# Mutations in a minibinder against exopolyphosphatase

The target is an exopolyphosphatase from Lactobacillaceae.

Target sequence: MDAKKIAIIDLGSNSTRLVIEELHSDRKYQEVYRVKEDTRLSQNMGTDLLLRPEPIRRTIAVLKDYQKIISGFTVDQTFAITTAAVRTAKNQKEFLDQVLDETGIQFRVLTGQEEAHYDFLGVQAALPDVKAGIILDTGGASVEVIPFENGKSAAEVSLPFGAVNLSEKYSLASDIDLQDVQKASLAIQADFSKLDFVQNFQNHPIILLGGANRSLAKMAEKQALVQKSKKLHGFMMPANQVTEIFNKISGMSRSDREHLAGLEKSRADIIVSGLLPVLNLIKVFTAPQVIFSESGVREGLIESFFETEEKKEL

Starting minibinder, 67 residues: ERARAYDRDGKGYARLLIAAYQILNERDDDDDDDDEREQELRRLLRRFREEGDEESFRELAEALRRA

Structure prediction before any mutation:
């Protein structure tokens, strides 16, 4: 297989991402460009599940920029995927028609199970030495939970809560009322406790994906007083350190969180809510530690693409 | 395209966006000066999207050189 350059546009609930990858033989690939914008498409969807005009406008503006960026790289193929916000939107068709009309981009709307499957593939490729665990991908409007052992997923689940809609539902954007944290935690615990694999995956590590979990890893790395490599891949911390970090940030004002080392300023209003999934997964599954992975849905998509191309060559 | 007179093949526009987004994504969250630079770049980027003229292109390009 000759070298090929692909672009992946990932239109998420909080962030819209572009990655450009150069693909090589033997399933090797190299990232040549990576950017994101916190377009927060899911902002103010409410119980109506409607994508709102201002989030739509700023998202389309970024997508137009991404198309122009892609034209500067001589890309052979572009994959455009979208997830929870668009998947659940009552005005999904209107939104996708508008995107196609204004940008020419035709998005594939992933099911929650497809999203979870790509997360699994990405983690398996990037952390092959972790033989058993639970993957948690915390997005803006959904979390994916994937228990796995011995190279196989045992379930691929998506639940309809994430950093953005939890923050809005439970008022976790500004100064934190601990009663609101408790209400959110009880709801999340109830949903996790209904998963039919809870008993079978006690005492396993949690593999973390997603922007909130990346911020957790960065904050924990800064506490260690020792700078690691520029990549956070494989960063590990005990479960009680996750709780300690959460307690610190939930006691801070939003303004103080905006200046916290390791936390993007743009996430200060969704980091308290964004950490509730990992805190409550730790509790329900009695997890001893967490491990951060840089590789998730987009890397899973690349792995799937390689398998498809290998079948054509046979 | 409104920027056509100063960027006839469109490559300057693409290069400008590639650089702008890369700078916005390489920010150090612990540096208050990055907040001011981010605000200025985002303002200039928005203006360039809206106007698309030579002046807005040049302002954004100059801000990127300073960053």
């Amino acid at each position: 297989m000759d070298a090929k350059k692909i672009a992946i546009i990932d239109l998420g609930s909080n962030s819209t991402r572009l990655v450009i990858e150069e693909l090589h033989s033997d399933r090797k690939y190299q990232e040549v460009y990576r950017v994101k914008e916190d377009t927060r498409l899911s902002q103010n969807m409410g119980t109506d599940l409607l994508l709102r005009p201002e989030p739509i406008r700023r998202t389309i503006a970024v997508l137009k920029d991404y198309q122009k960026i892609i034209s500067g790289f001589t890309v052979d193929q572009t994959f455009a995927i979208t997830t929870a916000a668009v998947r659940t939107a009552k005005n999904q068709k209107e939104f996708l028609d508008q995107v196609l009309d204004e940008t020419g981009i035709q998005f594939r709307v992933l099911t929650g199970q497809e999203e979870a499957h790509y997360d699994f593939l990405g983690v398996q490729a990037a952390l092959p030495d972790v033989k058993a665990g639970i993957i948690l991908d915390t997005g803006g409007a959904s979390v994916e939970v994937i228990p796995f052992e011995n190279g196989k997923s045992a379930a691929e689940v998506s639940l309809p809560f994430g950093a953005v809609n939890l923050s809005e539902k439970y008022s976790l954007a500004s100064d934190i009322d601990l009663q609101d944290v408790q209400k959110a935690s009880l709801a999340i615990q109830a949903d996790f406790s209904k998963l039919d694999f809870v008993q079978n995956f006690q005492n396993h590590p949690i593999i973390l994906l997603g922007g909130a979990n990346r911020s957790l890893a960065k904050m924990a790395e800064k506490q260690a007083l020792v700078q690691k490599s520029k990549k956070l891949h494989g960063f590990m911390m005990p479960a009680n350190q996750v709780t300690e970090i959460f307690n610190k940030i939930s006691g801070m004002s939003r303004s103080d969180r905006e200046h916290l080392a390791g936390l993007e300023k743009s996430r200060a209003d969704i980091i308290v809510s964004g950490l509730l999934p990992v805190l409550n997964l730790i509790k329900v599954f009695t997890a001893p530690q967490v491990i951060f992975s840089e590789s998730g849905v987009r890397e899973g998509l690349i792995e799937s693409f390689f398998e498809t191309e290998e079948k054509k060559e046979l | 395209e409104r920027a056509r007179a100063y960027d006839r093949d469109g490559k300057g526009y693409a290069r400008l966006l590639i650089a702008a987004y890369q700078i916005l994504n390489e920010r150090d969250d612990d540096d208050d000066d990055d907040d001011e630079r981010e605000q200025e770049l985002r303002r200039l980027l928005r203006r360039f999207r809206e106007e698309g003229d030579e002046e807005s292109f040049r302002e954004l390009a100059e801000a990127l050189r300073r960053a």

Every structure and every effect on binding described here comes from computation, not from experiment.

## p.Leu17Asp, p.Asp29Glu, p.Arg49Tyr

With binder mutations p.Leu17Asp, p.Asp29Glu and p.Arg49Tyr, predicted affinity falls sharply, so the starting design remains the incumbent, the best so far. No reliable binding pose emerges. Originally, Leu17 in the binder's first helix rests against target Asp65, Lys68 and Ile69, while Arg49 in its second helix forms a salt bridge with that same aspartate. Placing an acid there while removing a positive partner probably creates repulsion, although no mutation is tested alone.

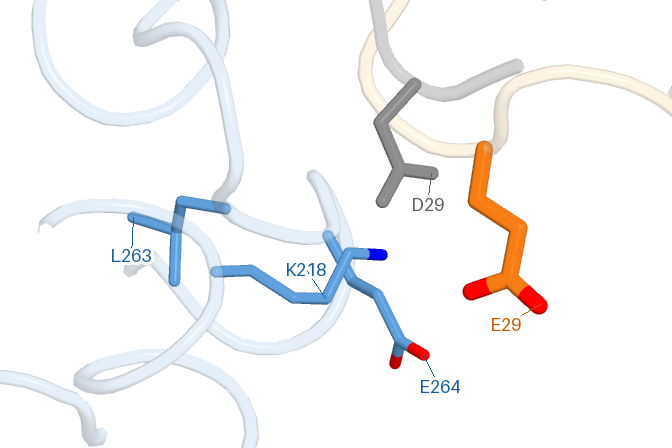
Binder p.Asp29Glu, overlaid on the earlier pose near target Lys218, Leu263 and Glu264, with the old side chain gray, the new orange and target residues blue. These views use one predicted model apiece and draw its polar contacts as dashes; the description keeps to bonds found in a majority of the models.

## p.Asp29Phe, p.Asp32Glu, p.Arg42Gln

Combining p.Asp29Phe, p.Asp32Glu and p.Arg42Gln makes predicted affinity fall, and the incumbent stays. In the binder's connecting loop, Phe29 still touches target Leu263 and Glu264 but lacks aspartate's hydrogen bond to the latter's backbone. On the second helix, Gln42 gives up a salt bridge to target Glu37, and Glu32 loses a marginal contact with target His259. The missing polar bonds plausibly explain the decline.

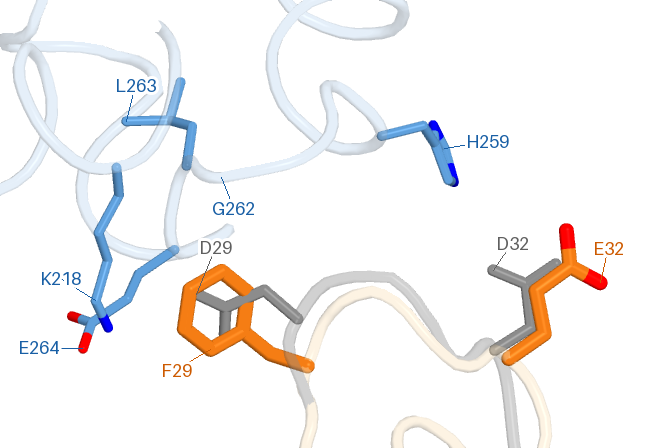
Binder p.Asp29Phe and p.Asp32Glu with target His259, Leu263 and Glu264.

## p.Glu1Arg, p.Asp29Asn, p.Arg49Lys

After p.Glu1Arg, p.Asp29Asn and p.Arg49Lys, predicted affinity is essentially unchanged, and the mutant is not adopted. Binder Lys49 preserves the salt bridge to target Asp65, suggesting that either positive side chain serves. Binder Arg1 and Asn29 make no persistent contacts, and binder Asp30 loses its hydrogen bond to the backbone of target Gly262, so some loop contacts appear dispensable.

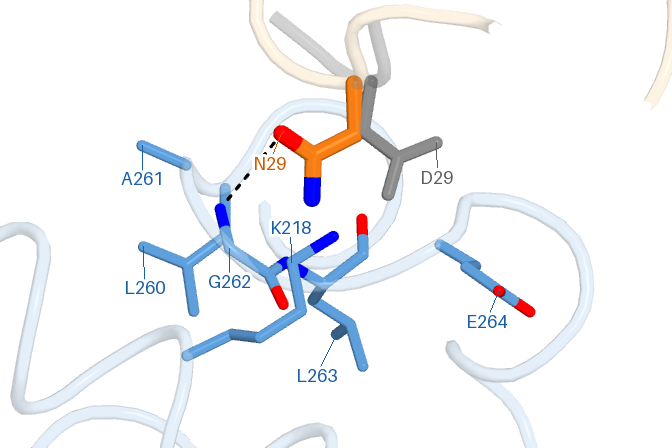
Binder p.Asp29Asn beside target Gly262, Leu263 and Glu264.

## p.Glu1Ala, p.Tyr21Arg, p.Leu45Ile

The mutant carrying p.Glu1Ala, p.Tyr21Arg and p.Leu45Ile shows a steep fall in predicted affinity and is discarded without a dependable pose. The incumbent's Glu1 and Leu45 only graze the target, whereas its first-helix Tyr21 nestles among target Val35, Glu37, Asp65, Tyr66 and Ile69, hydrogen-bonding to Asp65. A flexible, charged arginine probably replaces that ring poorly.

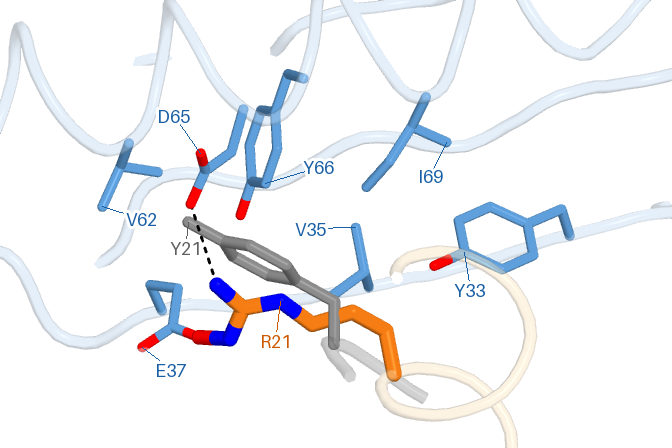
Binder p.Tyr21Arg among target Val35, Asp65, Tyr66 and Ile69.

## p.Ile18Val, p.Arg42Ser, p.Arg49Glu

Under p.Ile18Val, p.Arg42Ser and p.Arg49Glu, predicted affinity falls far below the incumbent's. The rejected mutant cannot be placed with confidence. It shortens binder Ile18, which lies against target Tyr33, Ile69 and Phe73, and removes the arginines paired with target Glu37 and Asp65. Losing both partners and reversing one charge seems the likelier cause.

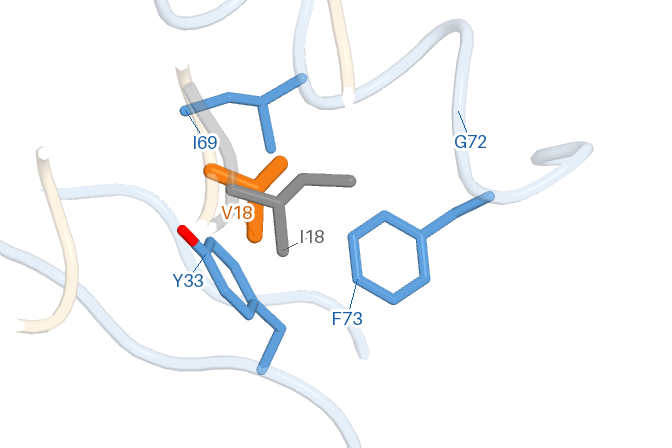
Binder p.Ile18Val, overlaid on the earlier pose near target Tyr33, Ile69 and Phe73.

## p.Ile18Leu, p.Asn25Gln, p.Asp30Arg

Introducing p.Ile18Leu, p.Asn25Gln and p.Asp30Arg brings a large fall in predicted affinity and an uncertain pose. In the retained incumbent, first-helix Asn25 hydrogen-bonds to the backbone of target Lys36, and loop Asp30 pairs with target Lys222. Glutamine may overreach that bond, arginine may repel the lysine, and leucine's different branching may fit less well.

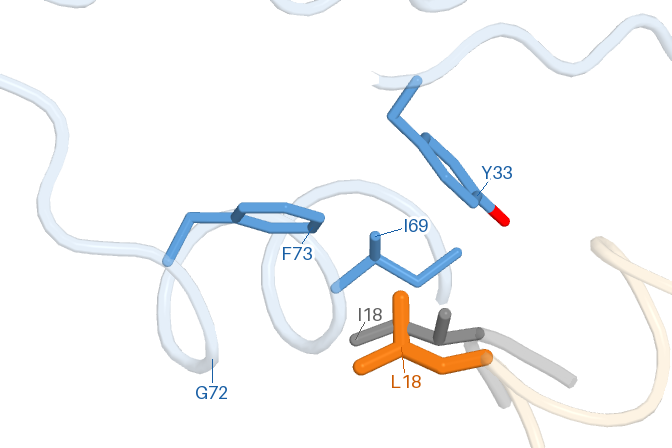
Binder p.Ile18Leu with target Tyr33, Ile69 and Phe73.

## p.Leu17Arg, p.Ile18Leu, p.Asp35Thr

For p.Leu17Arg, p.Ile18Leu and p.Asp35Thr, predicted affinity falls heavily, leaving the incumbent in place. The binder docks differently: its Arg17 bonds to target Tyr33 and Asp65, its Leu18 touches only target Phe73, and its second-helix Thr35 loses aspartate's salt bridge to target Lys265. The new bonds apparently fail to compensate for the original arrangement.

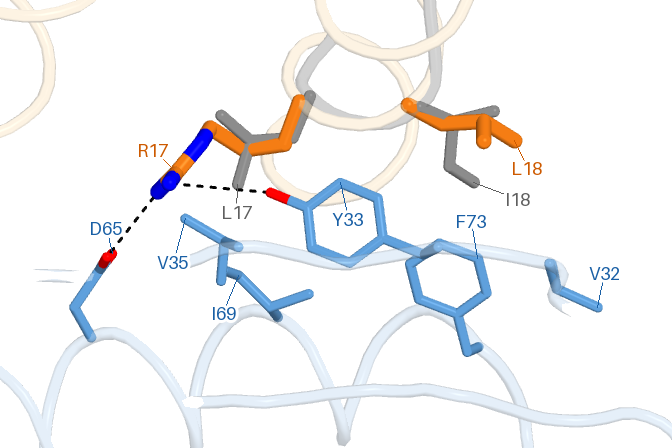
Binder p.Leu17Arg and p.Ile18Leu near target Tyr33, Asp65 and Phe73, with the old binder overlaid on the new pose.

## p.Tyr13Phe, p.Arg42His, p.Arg49Tyr

With p.Tyr13Phe, p.Arg42His and p.Arg49Tyr, predicted affinity falls steeply, and none is kept. The pose is unresolved. Binder Phe13 retains the ring that lay against target Lys68, but neither tyrosine nor a mostly neutral histidine replaces arginine's charge. Lost pairing with target Glu37 and Asp65 is again a plausible cause.

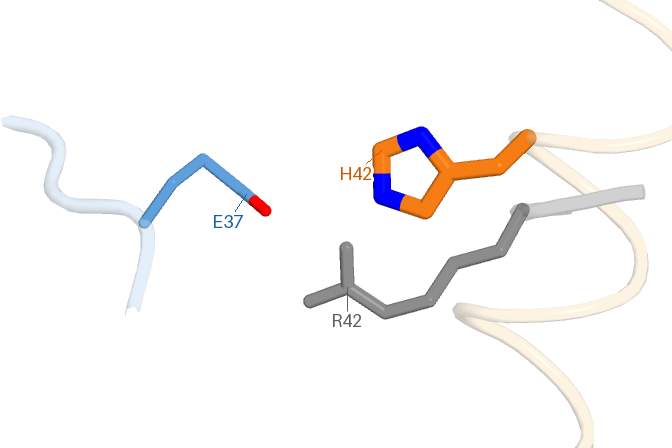
Binder p.Arg42His, overlaid on the earlier pose beside target Glu37.

## p.Gln22Ala, p.Asn25Val, p.Asp29Glu

Together, p.Gln22Ala, p.Asn25Val and p.Asp29Glu make predicted affinity fall sharply, so the incumbent stands. Without a trustworthy pose, the explanation rests on earlier contacts. Alanine removes most of the binder side chain that met target Tyr33, and valine cannot reproduce asparagine's hydrogen bond to target Lys36. Either loss could matter.

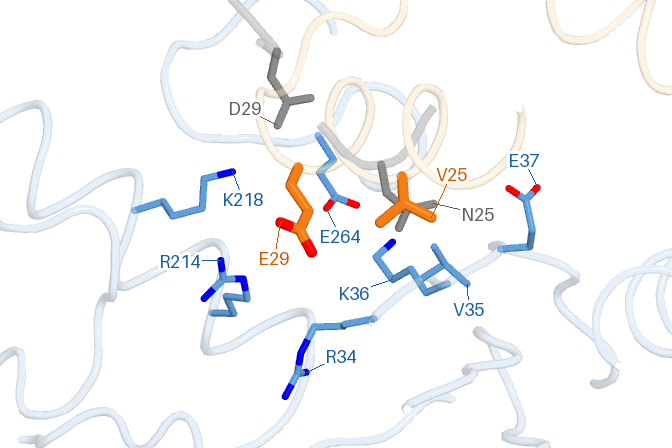
Binder p.Asp29Glu and p.Asn25Val, overlaid on the earlier pose near target Val35, Lys36, Lys218 and Glu264.

## p.Glu1Ser, p.Tyr21Glu, p.Asp29Asn

The p.Glu1Ser, p.Tyr21Glu and p.Asp29Asn mutant suffers a large fall in predicted affinity and is set aside, with no convincing pose. Binder Asn29 and another change at position 1 were tolerated earlier, which points toward binder Glu21. It probably sacrifices aromatic packing while bringing negative charge close to target Glu37 and Asp65.

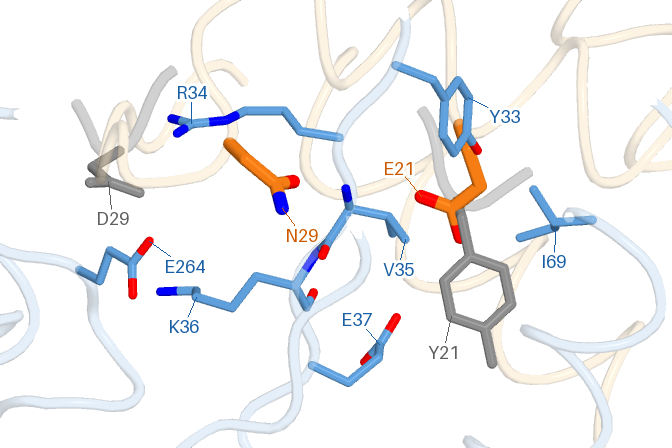
Binder p.Tyr21Glu and p.Asp29Asn with target Val35, Glu37, Ile69 and Glu264.

## p.Ile18Ala, p.Ile23Ala, p.Asp29Glu

With p.Ile18Ala, p.Ile23Ala and p.Asp29Glu, predicted affinity rises, and this mutant becomes the incumbent. Binder Ala18 releases target Phe73 but still touches target Tyr33 and Ile69, keeping its backbone hydrogen bond to the tyrosine. Binder position 23 has no lasting contact before or after. Binder Glu29 loses the hydrogen bond to target Glu264 and stays near that like charge, yet gains a salt bridge to target Lys218. Glutamate's extra reach may help, but its share is not isolated, and it did not rescue two earlier mutants.

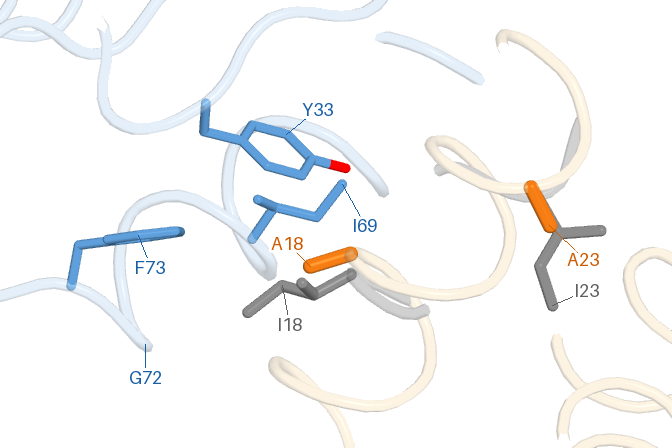
Binder p.Ile18Ala and p.Ile23Ala with target Tyr33, Ile69 and Phe73.

## p.Tyr21Phe, p.Asp35Tyr, p.Arg49Tyr

When p.Tyr21Phe, p.Asp35Tyr and p.Arg49Tyr are added, predicted affinity falls greatly, and all are dropped. The binder has no reliable placement. It lacks the hydroxyl that bonded to target Asp65 and the charges that paired with target Lys265 and Asp65. Aromatic bulk seems a poor substitute for these interactions, though the hydroxyl's own value remains unknown.

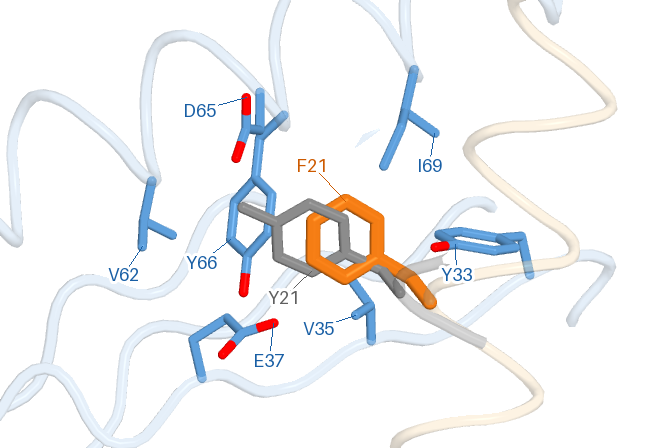
Binder p.Tyr21Phe among target Val35, Asp65, Tyr66 and Ile69.

## p.Arg2Ala, p.Tyr6Glu, p.Lys11Gln

The mutations p.Arg2Ala, p.Tyr6Glu and p.Lys11Gln leave predicted affinity about level and are not carried forward. Positions 2 and 6 in the binder's opening loop make no stable contact in either form. Binder Gln11 brushes target Ser71 and Gly72, while binder Tyr13 loses touch with target Lys68. This edge of the interface appears tolerant.

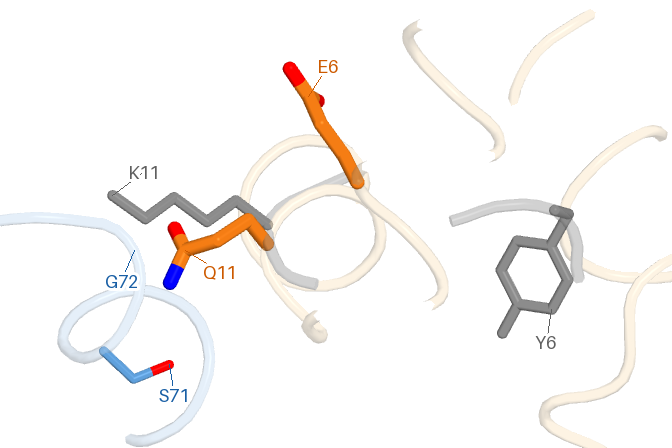
Binder p.Lys11Gln and p.Tyr6Glu with target Ser71 and Gly72.

## p.Gln22Arg, p.Arg46Val, p.Phe48Leu

Combining p.Gln22Arg, p.Arg46Val and p.Phe48Leu makes predicted affinity rise, and all three enter the incumbent. Binder Arg22 leans on target Tyr33 as glutamine did, while second-helix positions 46 and 48 remain without sustained target contact. Arginine can interact favorably with an aromatic ring, but the contacts themselves do not explain the gain.

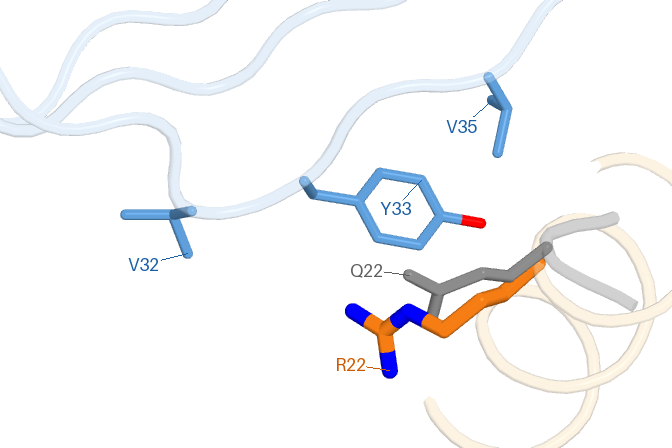
Binder p.Gln22Arg beside target Val32, Tyr33 and Val35.

## p.Ala18Arg, p.Asp30Glu, p.Arg42Pro

After p.Ala18Arg, p.Asp30Glu and p.Arg42Pro, predicted affinity falls sharply, and the incumbent holds. Binder Arg18 keeps the backbone bond to target Tyr33 but trades target Ile69 for Phe73. Binder Glu30 loses target Lys222, Ala261 and Gly262, and its neighbor Glu29 stops packing against target Glu264, so lengthening an acid need not add contacts. Binder Pro42 forfeits the salt bridge to target Glu37 and may distort its own helix.

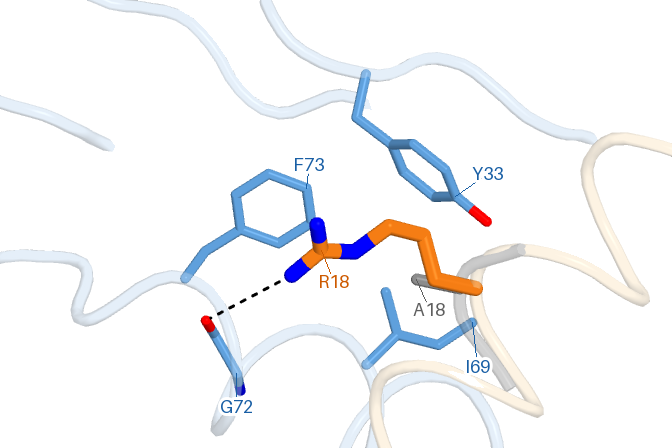
Binder p.Ala18Arg with target Tyr33, Ile69 and Phe73.

## p.Asp9Ser, p.Ala18Ser, p.Asn25Phe

For p.Asp9Ser, p.Ala18Ser and p.Asn25Phe, predicted affinity falls steeply, and the mutant, lacking a credible pose, is rejected. Replacing Asp9 in the binder's opening loop removes a charge paired with target Lys68. Binder Ser18 adds polarity where alanine met target Tyr33 and Ile69, and bulky binder Phe25 cannot supply the hydrogen bond to target Lys36. Each may contribute.

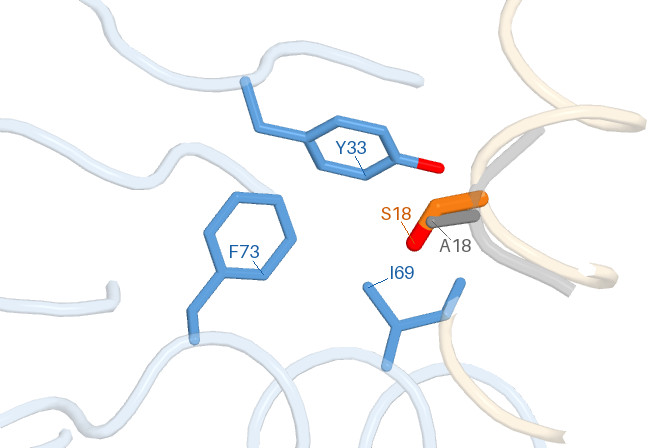
Binder p.Ala18Ser, overlaid on the earlier pose near target Tyr33, Ile69 and Phe73.

## p.Tyr21Val, p.Leu24Met, p.Asp30Ser

Introducing p.Tyr21Val, p.Leu24Met and p.Asp30Ser produces a large fall in predicted affinity and an uncertain pose, so the incumbent is kept. Binder Leu24 only skims target Glu37, making the other mutations likelier causes. Valine probably underfills the tyrosine's site, and serine cannot form the salt bridge to target Lys222.

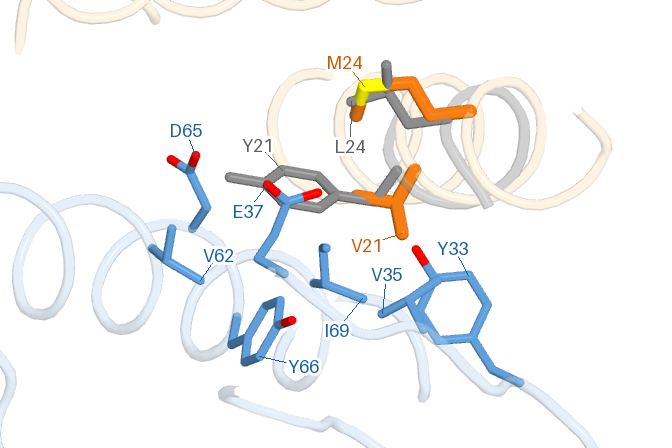
Binder p.Tyr21Val and p.Leu24Met, overlaid on the earlier pose near target Glu37, Asp65 and Tyr66.

## The resulting design and what the predictions favor

The best design carries p.Ile18Ala, p.Gln22Arg, p.Ile23Ala, p.Asp29Glu, p.Arg46Val and p.Phe48Leu. Its predicted affinity exceeds the starting design's, and its interface is modelled with confidence.

Final sequence: ERARAYDRDGKGYARLLAAAYRALNERDEDDDDDDEREQELRRLLVRLREEGDEESFRELAEALRRA

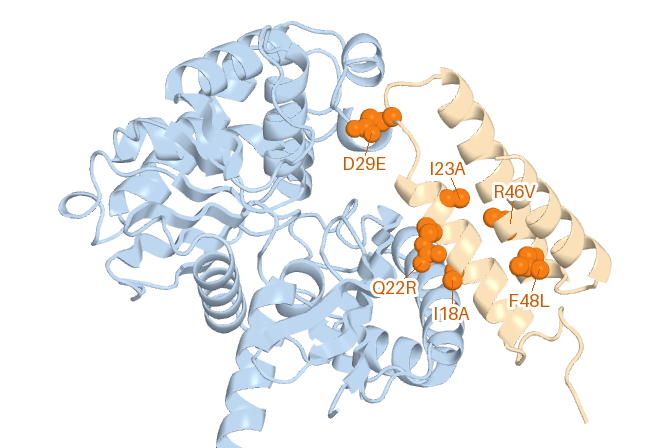
The final complex, with the target pale blue, the binder pale orange and side chains that differ from the start as orange spheres.

Because mutations came in groups, these preferences are inferences. The predictions favor a first helix that presents hydrophobic Leu17 and aromatic Tyr21 to the surface around target Ile69. Binder position 18 suits nonpolar alanine or isoleucine, although mutants containing valine or leucine fare poorly. Binder position 22 suits arginine or glutamine against target Tyr33, and binder Asn25 supplies a short amide for the backbone of target Lys36.

Around this core, the predictions favor complementary charge. Binder Asp9, Glu29, Asp30 and Asp35 meet target Lys68, Lys218, Lys222 and Lys265, respectively, while binder Arg42 and arginine or lysine at 49 meet target Glu37 and Asp65. The binder changes to avoid are charge at 17 or 21, loss of the ring at 21, replacement of Asn25 or Asp30, and removal of the charges at 35, 42 and 49.